User: The target is an aldehyde-activating protein from Alphaproteobacteria.

Target sequence: MLISGQCLCGAVHYRGETEPQFQVKCYCTDCRKSSAAGHAAMMGFAREAIAVSGEVKEFHSRADSGTEVARAFCPICGSGIYSKNAAMPHLIFLRASTLDNPDLFAPQIVVWAARAPSWDPVAKGIQAFSEGPPRG

Starting nanobody, numbered sequentially: QVQLQESGGGLVQPGGSLRLSCIASGRIDILFGIGWFRQVPGKERTFVSGIVLLDGKTYYVNSVKGRFTISRDRAKNTVYLQMNSLKPEDTAVYYCAALDPMKKSYYWGQGTQVTVSS

Model: Every structure and binding outcome discussed here is a computational prediction, not a measurement.

User: Do Y59A, M102Y and K103H give better affinity than the starting baseline has?

Model: No, predicted affinity is far poorer. In the baseline, Y59 hydrogen-bonds to the target's P20 backbone, M102 lies against target V111, W112 and F129, and K103 meets target P133. The mutant cannot be placed reliably, so its new contacts are unknown.

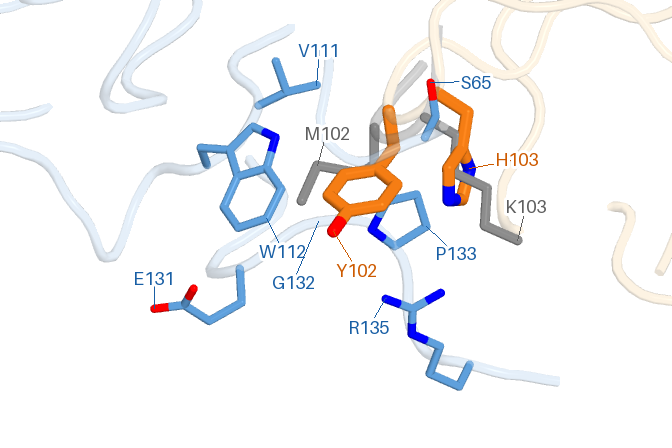
M102Y and K103H near target V111, W112 and P133, with old side chains gray, new ones orange and target residues blue. These views use one predicted model apiece and draw its polar contacts as dashes; a bond that most other predictions lack is treated as absent in the text.

User: Is the F32M, K103R mutant tighter or looser than the baseline?

Model: Much looser, as modelled, with no dependable binding position. Binder F32 rests on target F22, Q108 and I109. Flexible methionine may replace that ring poorly, but K103R could also be responsible.

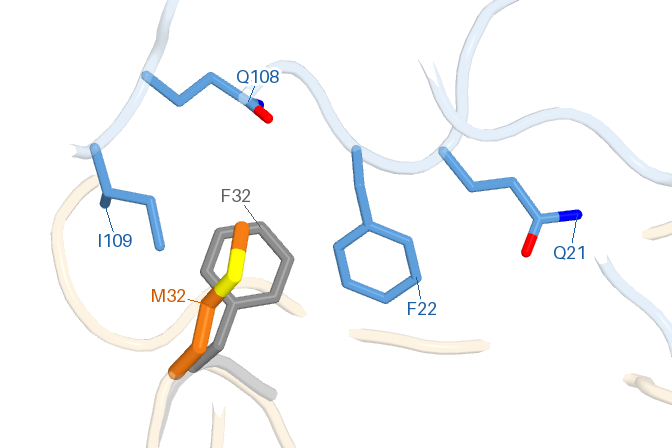
F32M beside target F22, Q108 and I109.

User: Where does the D29Y, D55E, K103R mutant stand?

Model: Far behind in predicted binding, and its placement is uncertain. Binder D29 and D55 only graze target F129 and Q108, respectively, so their contacts explain little. K103R recurs, but again with other edits.

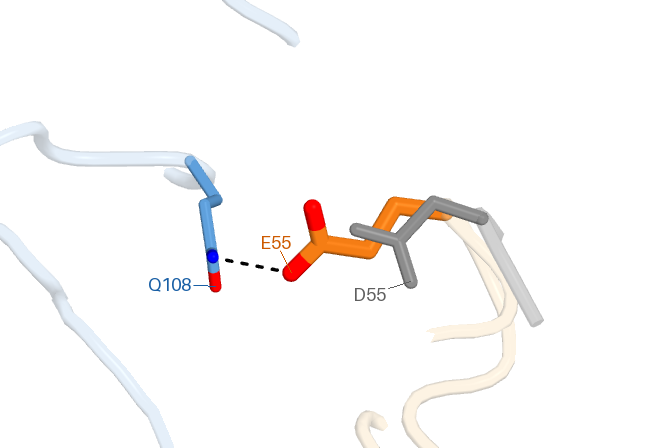
D55E beside target Q108.

User: Are L54I, Y59R and K104D an improvement?

Model: No, a large predicted step backward, without a trustworthy pose. Originally, L54 contacts target Q127, Y59 covers target P20 and Q21, and K104 leans on target M88. A short, charged aspartate may suit that methionine badly.

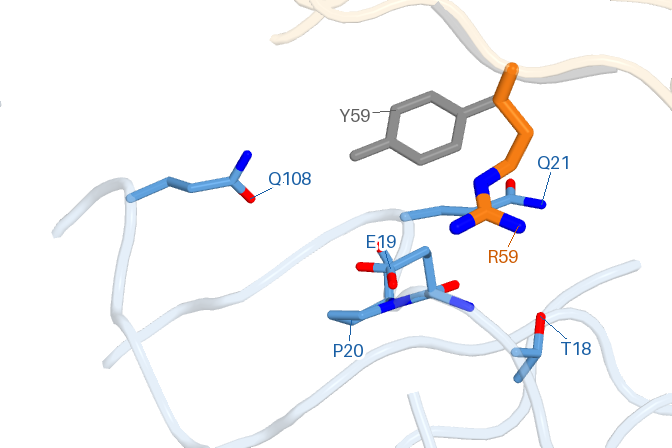
Y59R near target E19, P20 and Q21, with the mutant laid onto the baseline's pose.

User: Do F32V, P101Y and K104L raise affinity?

Model: No, computed affinity is much poorer, and no clear complex emerges. Binder F32 and P101 both contact target F22 and I109, so shrinking one and enlarging the other may spoil the fit. The effect of K104L cannot be separated.

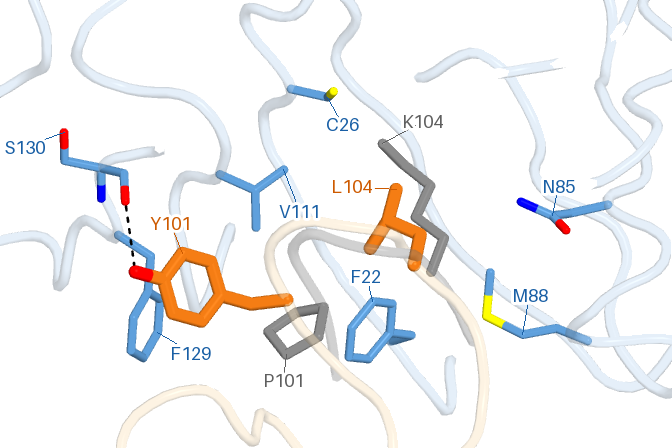
P101Y and K104L among target F22, M88, V111 and F129.

User: Is P101Y alone tighter or looser?

Model: Far looser in the prediction, with no settled pose. Binder P101 nestles among target F22, I109, V111 and F129. Tyrosine may be too bulky there, or the CDR3 loop may need proline's rigidity.

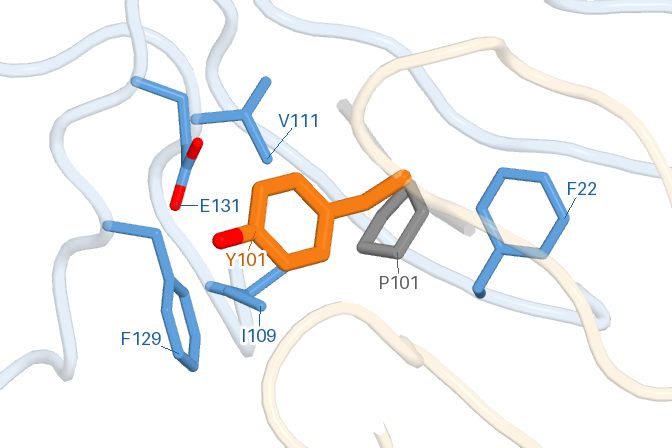
P101Y among target F22, I109, V111 and F129.

User: Where does G33N with K104M stand against the baseline?

Model: Ahead in predicted binding, and both edits enter the baseline. Binder position 33 makes no lasting contact before or after. K104 meets target M88, whereas M104 also reaches target F22 and F93. An uncharged, flexible chain plausibly suits this hydrophobic patch, though neither edit is tested alone.

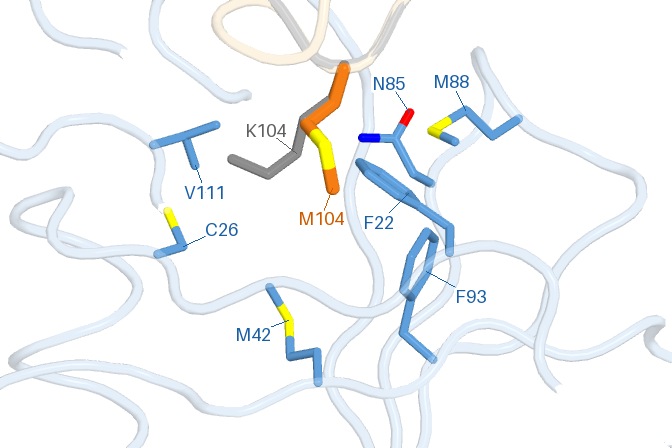
K104M among target F22, M88 and F93.

User: Is L54H with S105R an improvement?

Model: No, it is a predicted step backward. H54 keeps leucine's contact with target Q127 and adds a hydrogen bond. S105 skims target A87, while R105 bonds to the target's S65 backbone. These added bonds leave the decline unexplained.

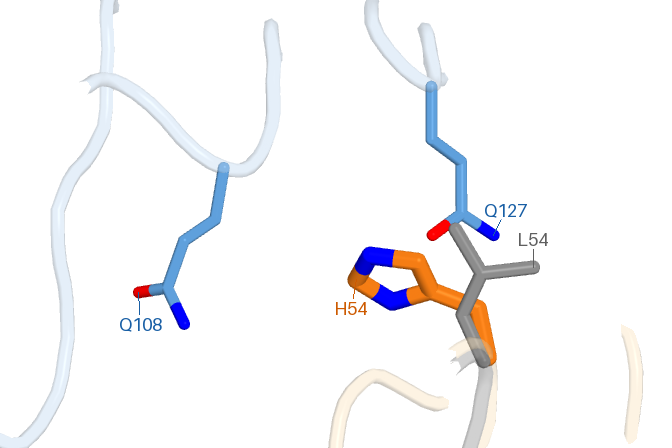
L54H beside target Q108 and Q127.

User: Does L99I give better affinity?

Model: No, much poorer expected affinity. Binder L99 sits against target F22 and M88, while the mutant has no reliable placement. Isoleucine branches closer to the backbone, which may fit badly in this particular baseline.

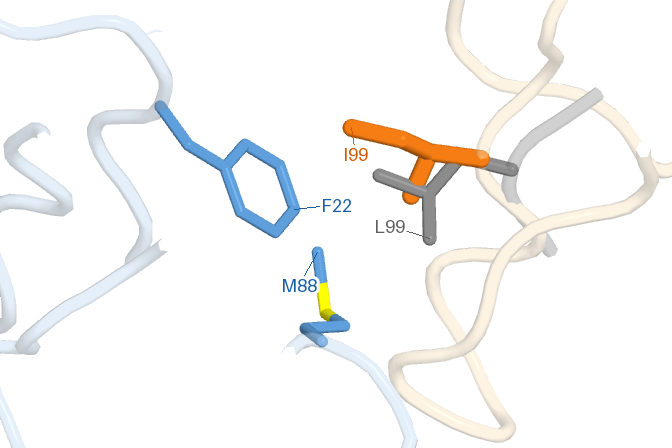
L99I beside target F22 and M88.

User: Is Y106R a tighter or a looser binder?

Model: Far looser, as computed, with its position unresolved. Binder Y106 lies against target M88 and H90, and charged arginine probably cannot replace the ring's broad packing surface.

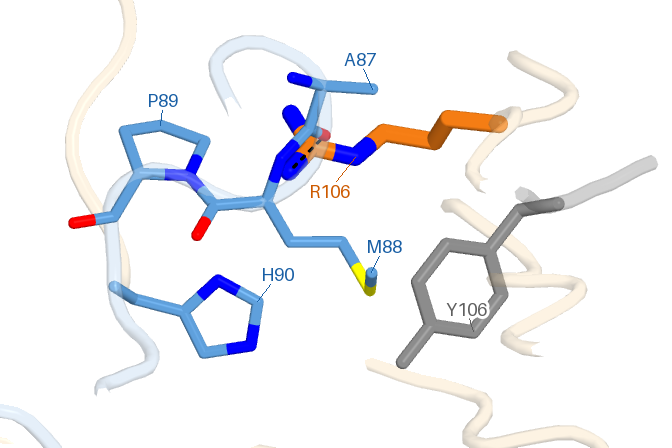
Y106R near target M88 and H90.

User: Where do L54I, Y59W and L99I leave the binder?

Model: Far behind the baseline in the prediction. I54 still touches target Q127. W59 adds contact with target E19 but loses the bond to the P20 backbone, and I99 keeps target M88 while losing F22. Those losses may outweigh a new backbone hydrogen bond from binder M104 to target N85.

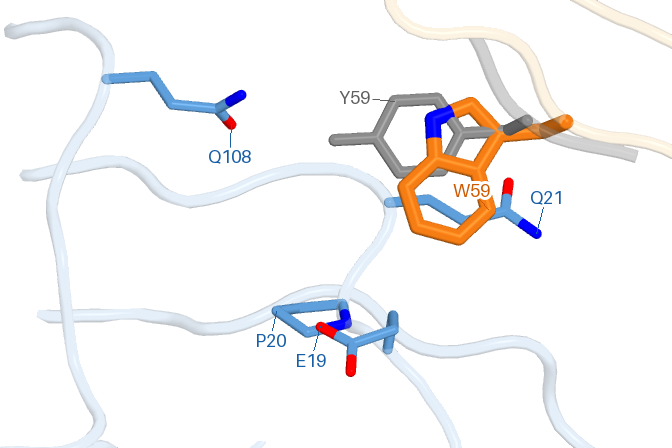
Y59W beside target E19, P20 and Q21.

User: Does I30M with Y106G improve on the baseline?

Model: No, modelled binding falls sharply, with no convincing pose. Binder I30 only brushes target F129. Glycine removes the ring that meets target M88 and H90, making Y106G the likelier cause.

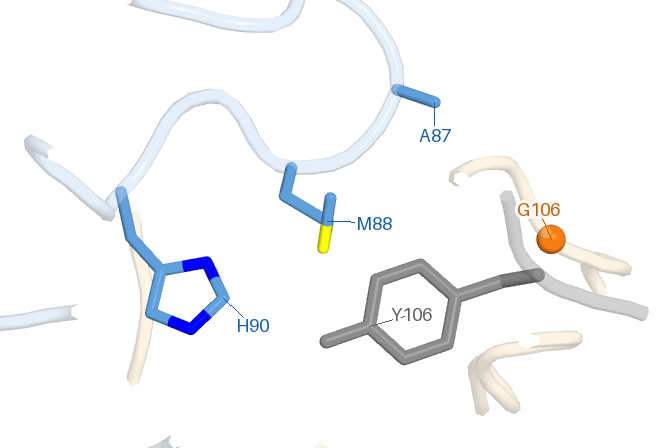
Y106G near target A87, M88 and H90.

User: Does V52N give better affinity?

Model: Yes, better predicted affinity, and it joins the baseline. In CDR2, V52 hardly reaches target Q108, whereas N52 hydrogen-bonds to it and to the target's Q21 backbone. An amide both donates and accepts hydrogen bonds, which seems to suit this polar spot. Binder L54 and D55 also engage Q108, and I30 settles on target F129, although binder F32, P101 and M102 lose some packing.

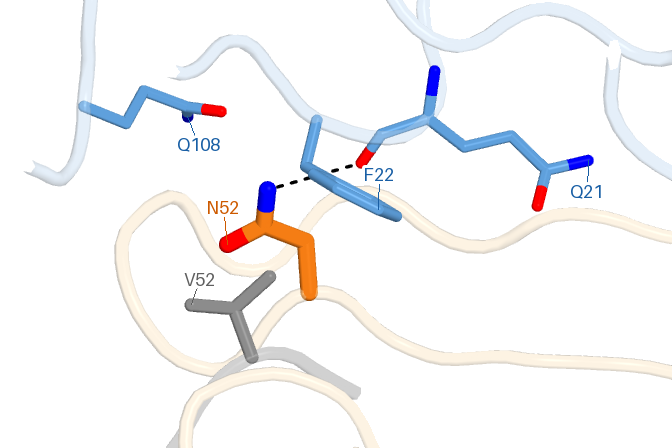
V52N beside target Q21, F22 and Q108.

User: Is D29F with Y59F tighter or looser?

Model: Neither; predicted affinity roughly matches the baseline, which stays. D29 grazes target Q127, while F29 rests on target P133. F59 loses the hydroxyl's bond to target P20 but packs along E19, P20 and Q21, suggesting that the bond is dispensable here.

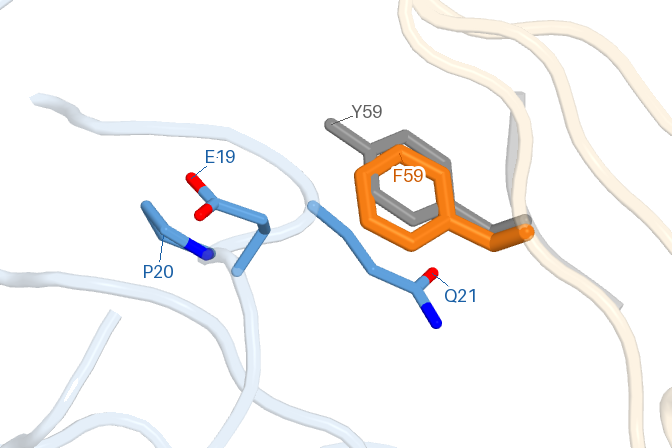
Y59F beside target E19, P20 and Q21.

User: Where does the L54I, Y59F, L99I mutant stand?

Model: Ahead, by prediction, and it becomes the baseline. I54 retains contact with target Q108, F59 trades its hydrogen bond for contact with target E19, and I99 keeps target F22 while releasing M88. Binder M104 gains a backbone bond to target N85.

No single edit earns the credit. L99I alone is harmful in the earlier baseline, and the similar mutant with V52 and W59 fares badly, so context appears to matter.

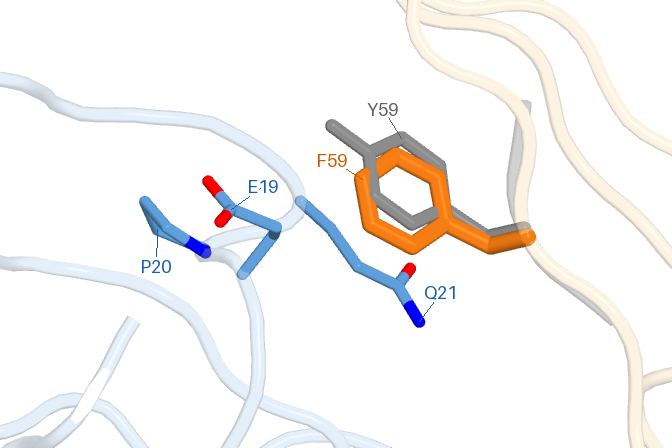
Y59F against target E19, P20 and Q21.

User: Is I99Y with S105G an improvement?

Model: No, a large computed step backward. Y99 touches target M88 as well as F22, but binder M104 loses both, suggesting that the ring crowds it out. Binder N33 gains contacts with target Q21 and F22, while position 105 still only skims target A87.

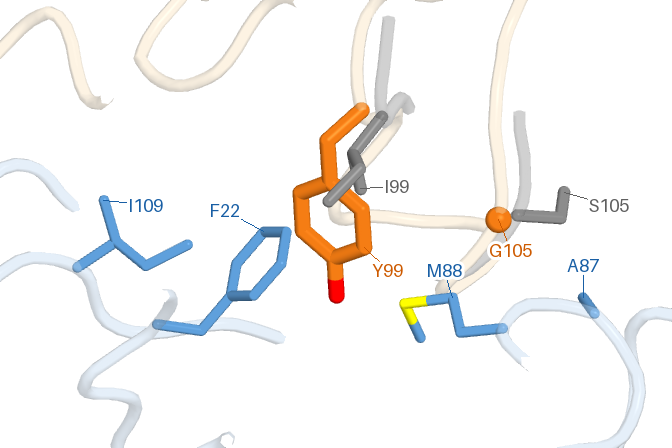
I99Y and S105G near target F22, A87 and M88.

User: Do I30V and Y106K give better affinity?

Model: No, predicted affinity is far poorer. V30 preserves contact with target F129. K106 keeps target M88 and bonds to the A87 backbone but loses H90, and binder M104 loses its bond to target N85. The missing ring is again the likely cause.

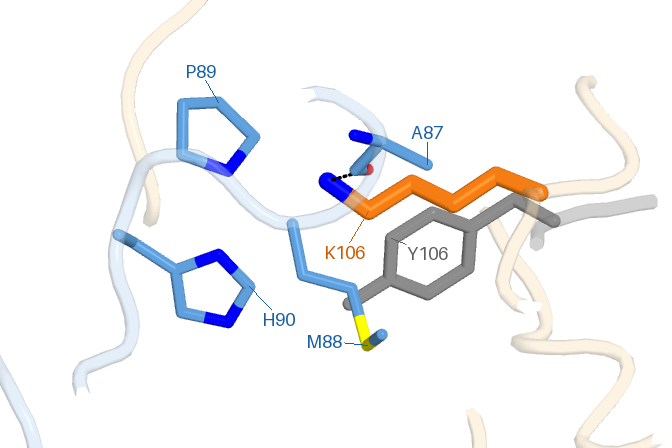
Y106K near target A87, M88 and H90.

User: Is N33R with D55G tighter or looser?

Model: Much looser, as modelled. N33 only brushes target Q21 and F22. R33 bonds to the Q21 backbone while binder N52 loses that bond, so the two may compete. G55 gives up aspartate's bond to target Q108, and packing shifts elsewhere.

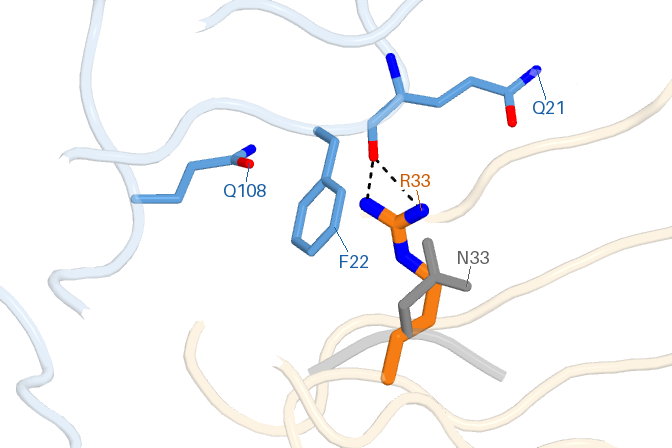
N33R near target Q21, F22 and Q108.

User: Which design is best overall?

Model: The one carrying G33N, V52N, L54I, Y59F, L99I and K104M. It is predicted to bind far better than the start, with a confidently modelled interface.

Final sequence: QVQLQESGGGLVQPGGSLRLSCIASGRIDILFNIGWFRQVPGKERTFVSGINLIDGKTFYVNSVKGRFTISRDRAKNTVYLQMNSLKPEDTAVYYCAAIDPMKMSYYWGQGTQVTVSS

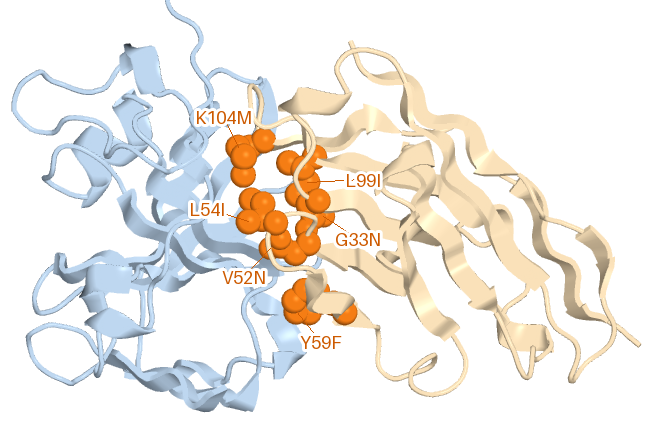
The final complex, with the target pale blue, the binder pale orange and changed side chains as orange spheres.

User: What does this target want from a binder?

Model: The predictions favor hydrophobic packing around target F22, supplied by binder F32, I99 and M104, and on target F129, supplied by I30, P101 and M102. They favor an aromatic Y106 against target M88 and H90, with the binder's framework F37 and F47 also meeting H90.

Target Q108 suits hydrogen-bonding partners, binder N52 and D55. Nearby, a phenyl ring at binder position 59 covers target E19 to Q21, and binder K57 forms a salt bridge with E19.

The predictions disfavor tyrosine at binder position 101 and losing the ring at 106. Less certainly, because the edits come in combinations, they disfavor replacing F32, bulky residues at 33 or 99, glycine at 55 and tryptophan at 59. An added hydrogen bond does not by itself ensure better predicted binding, especially when a neighbor loses its contacts.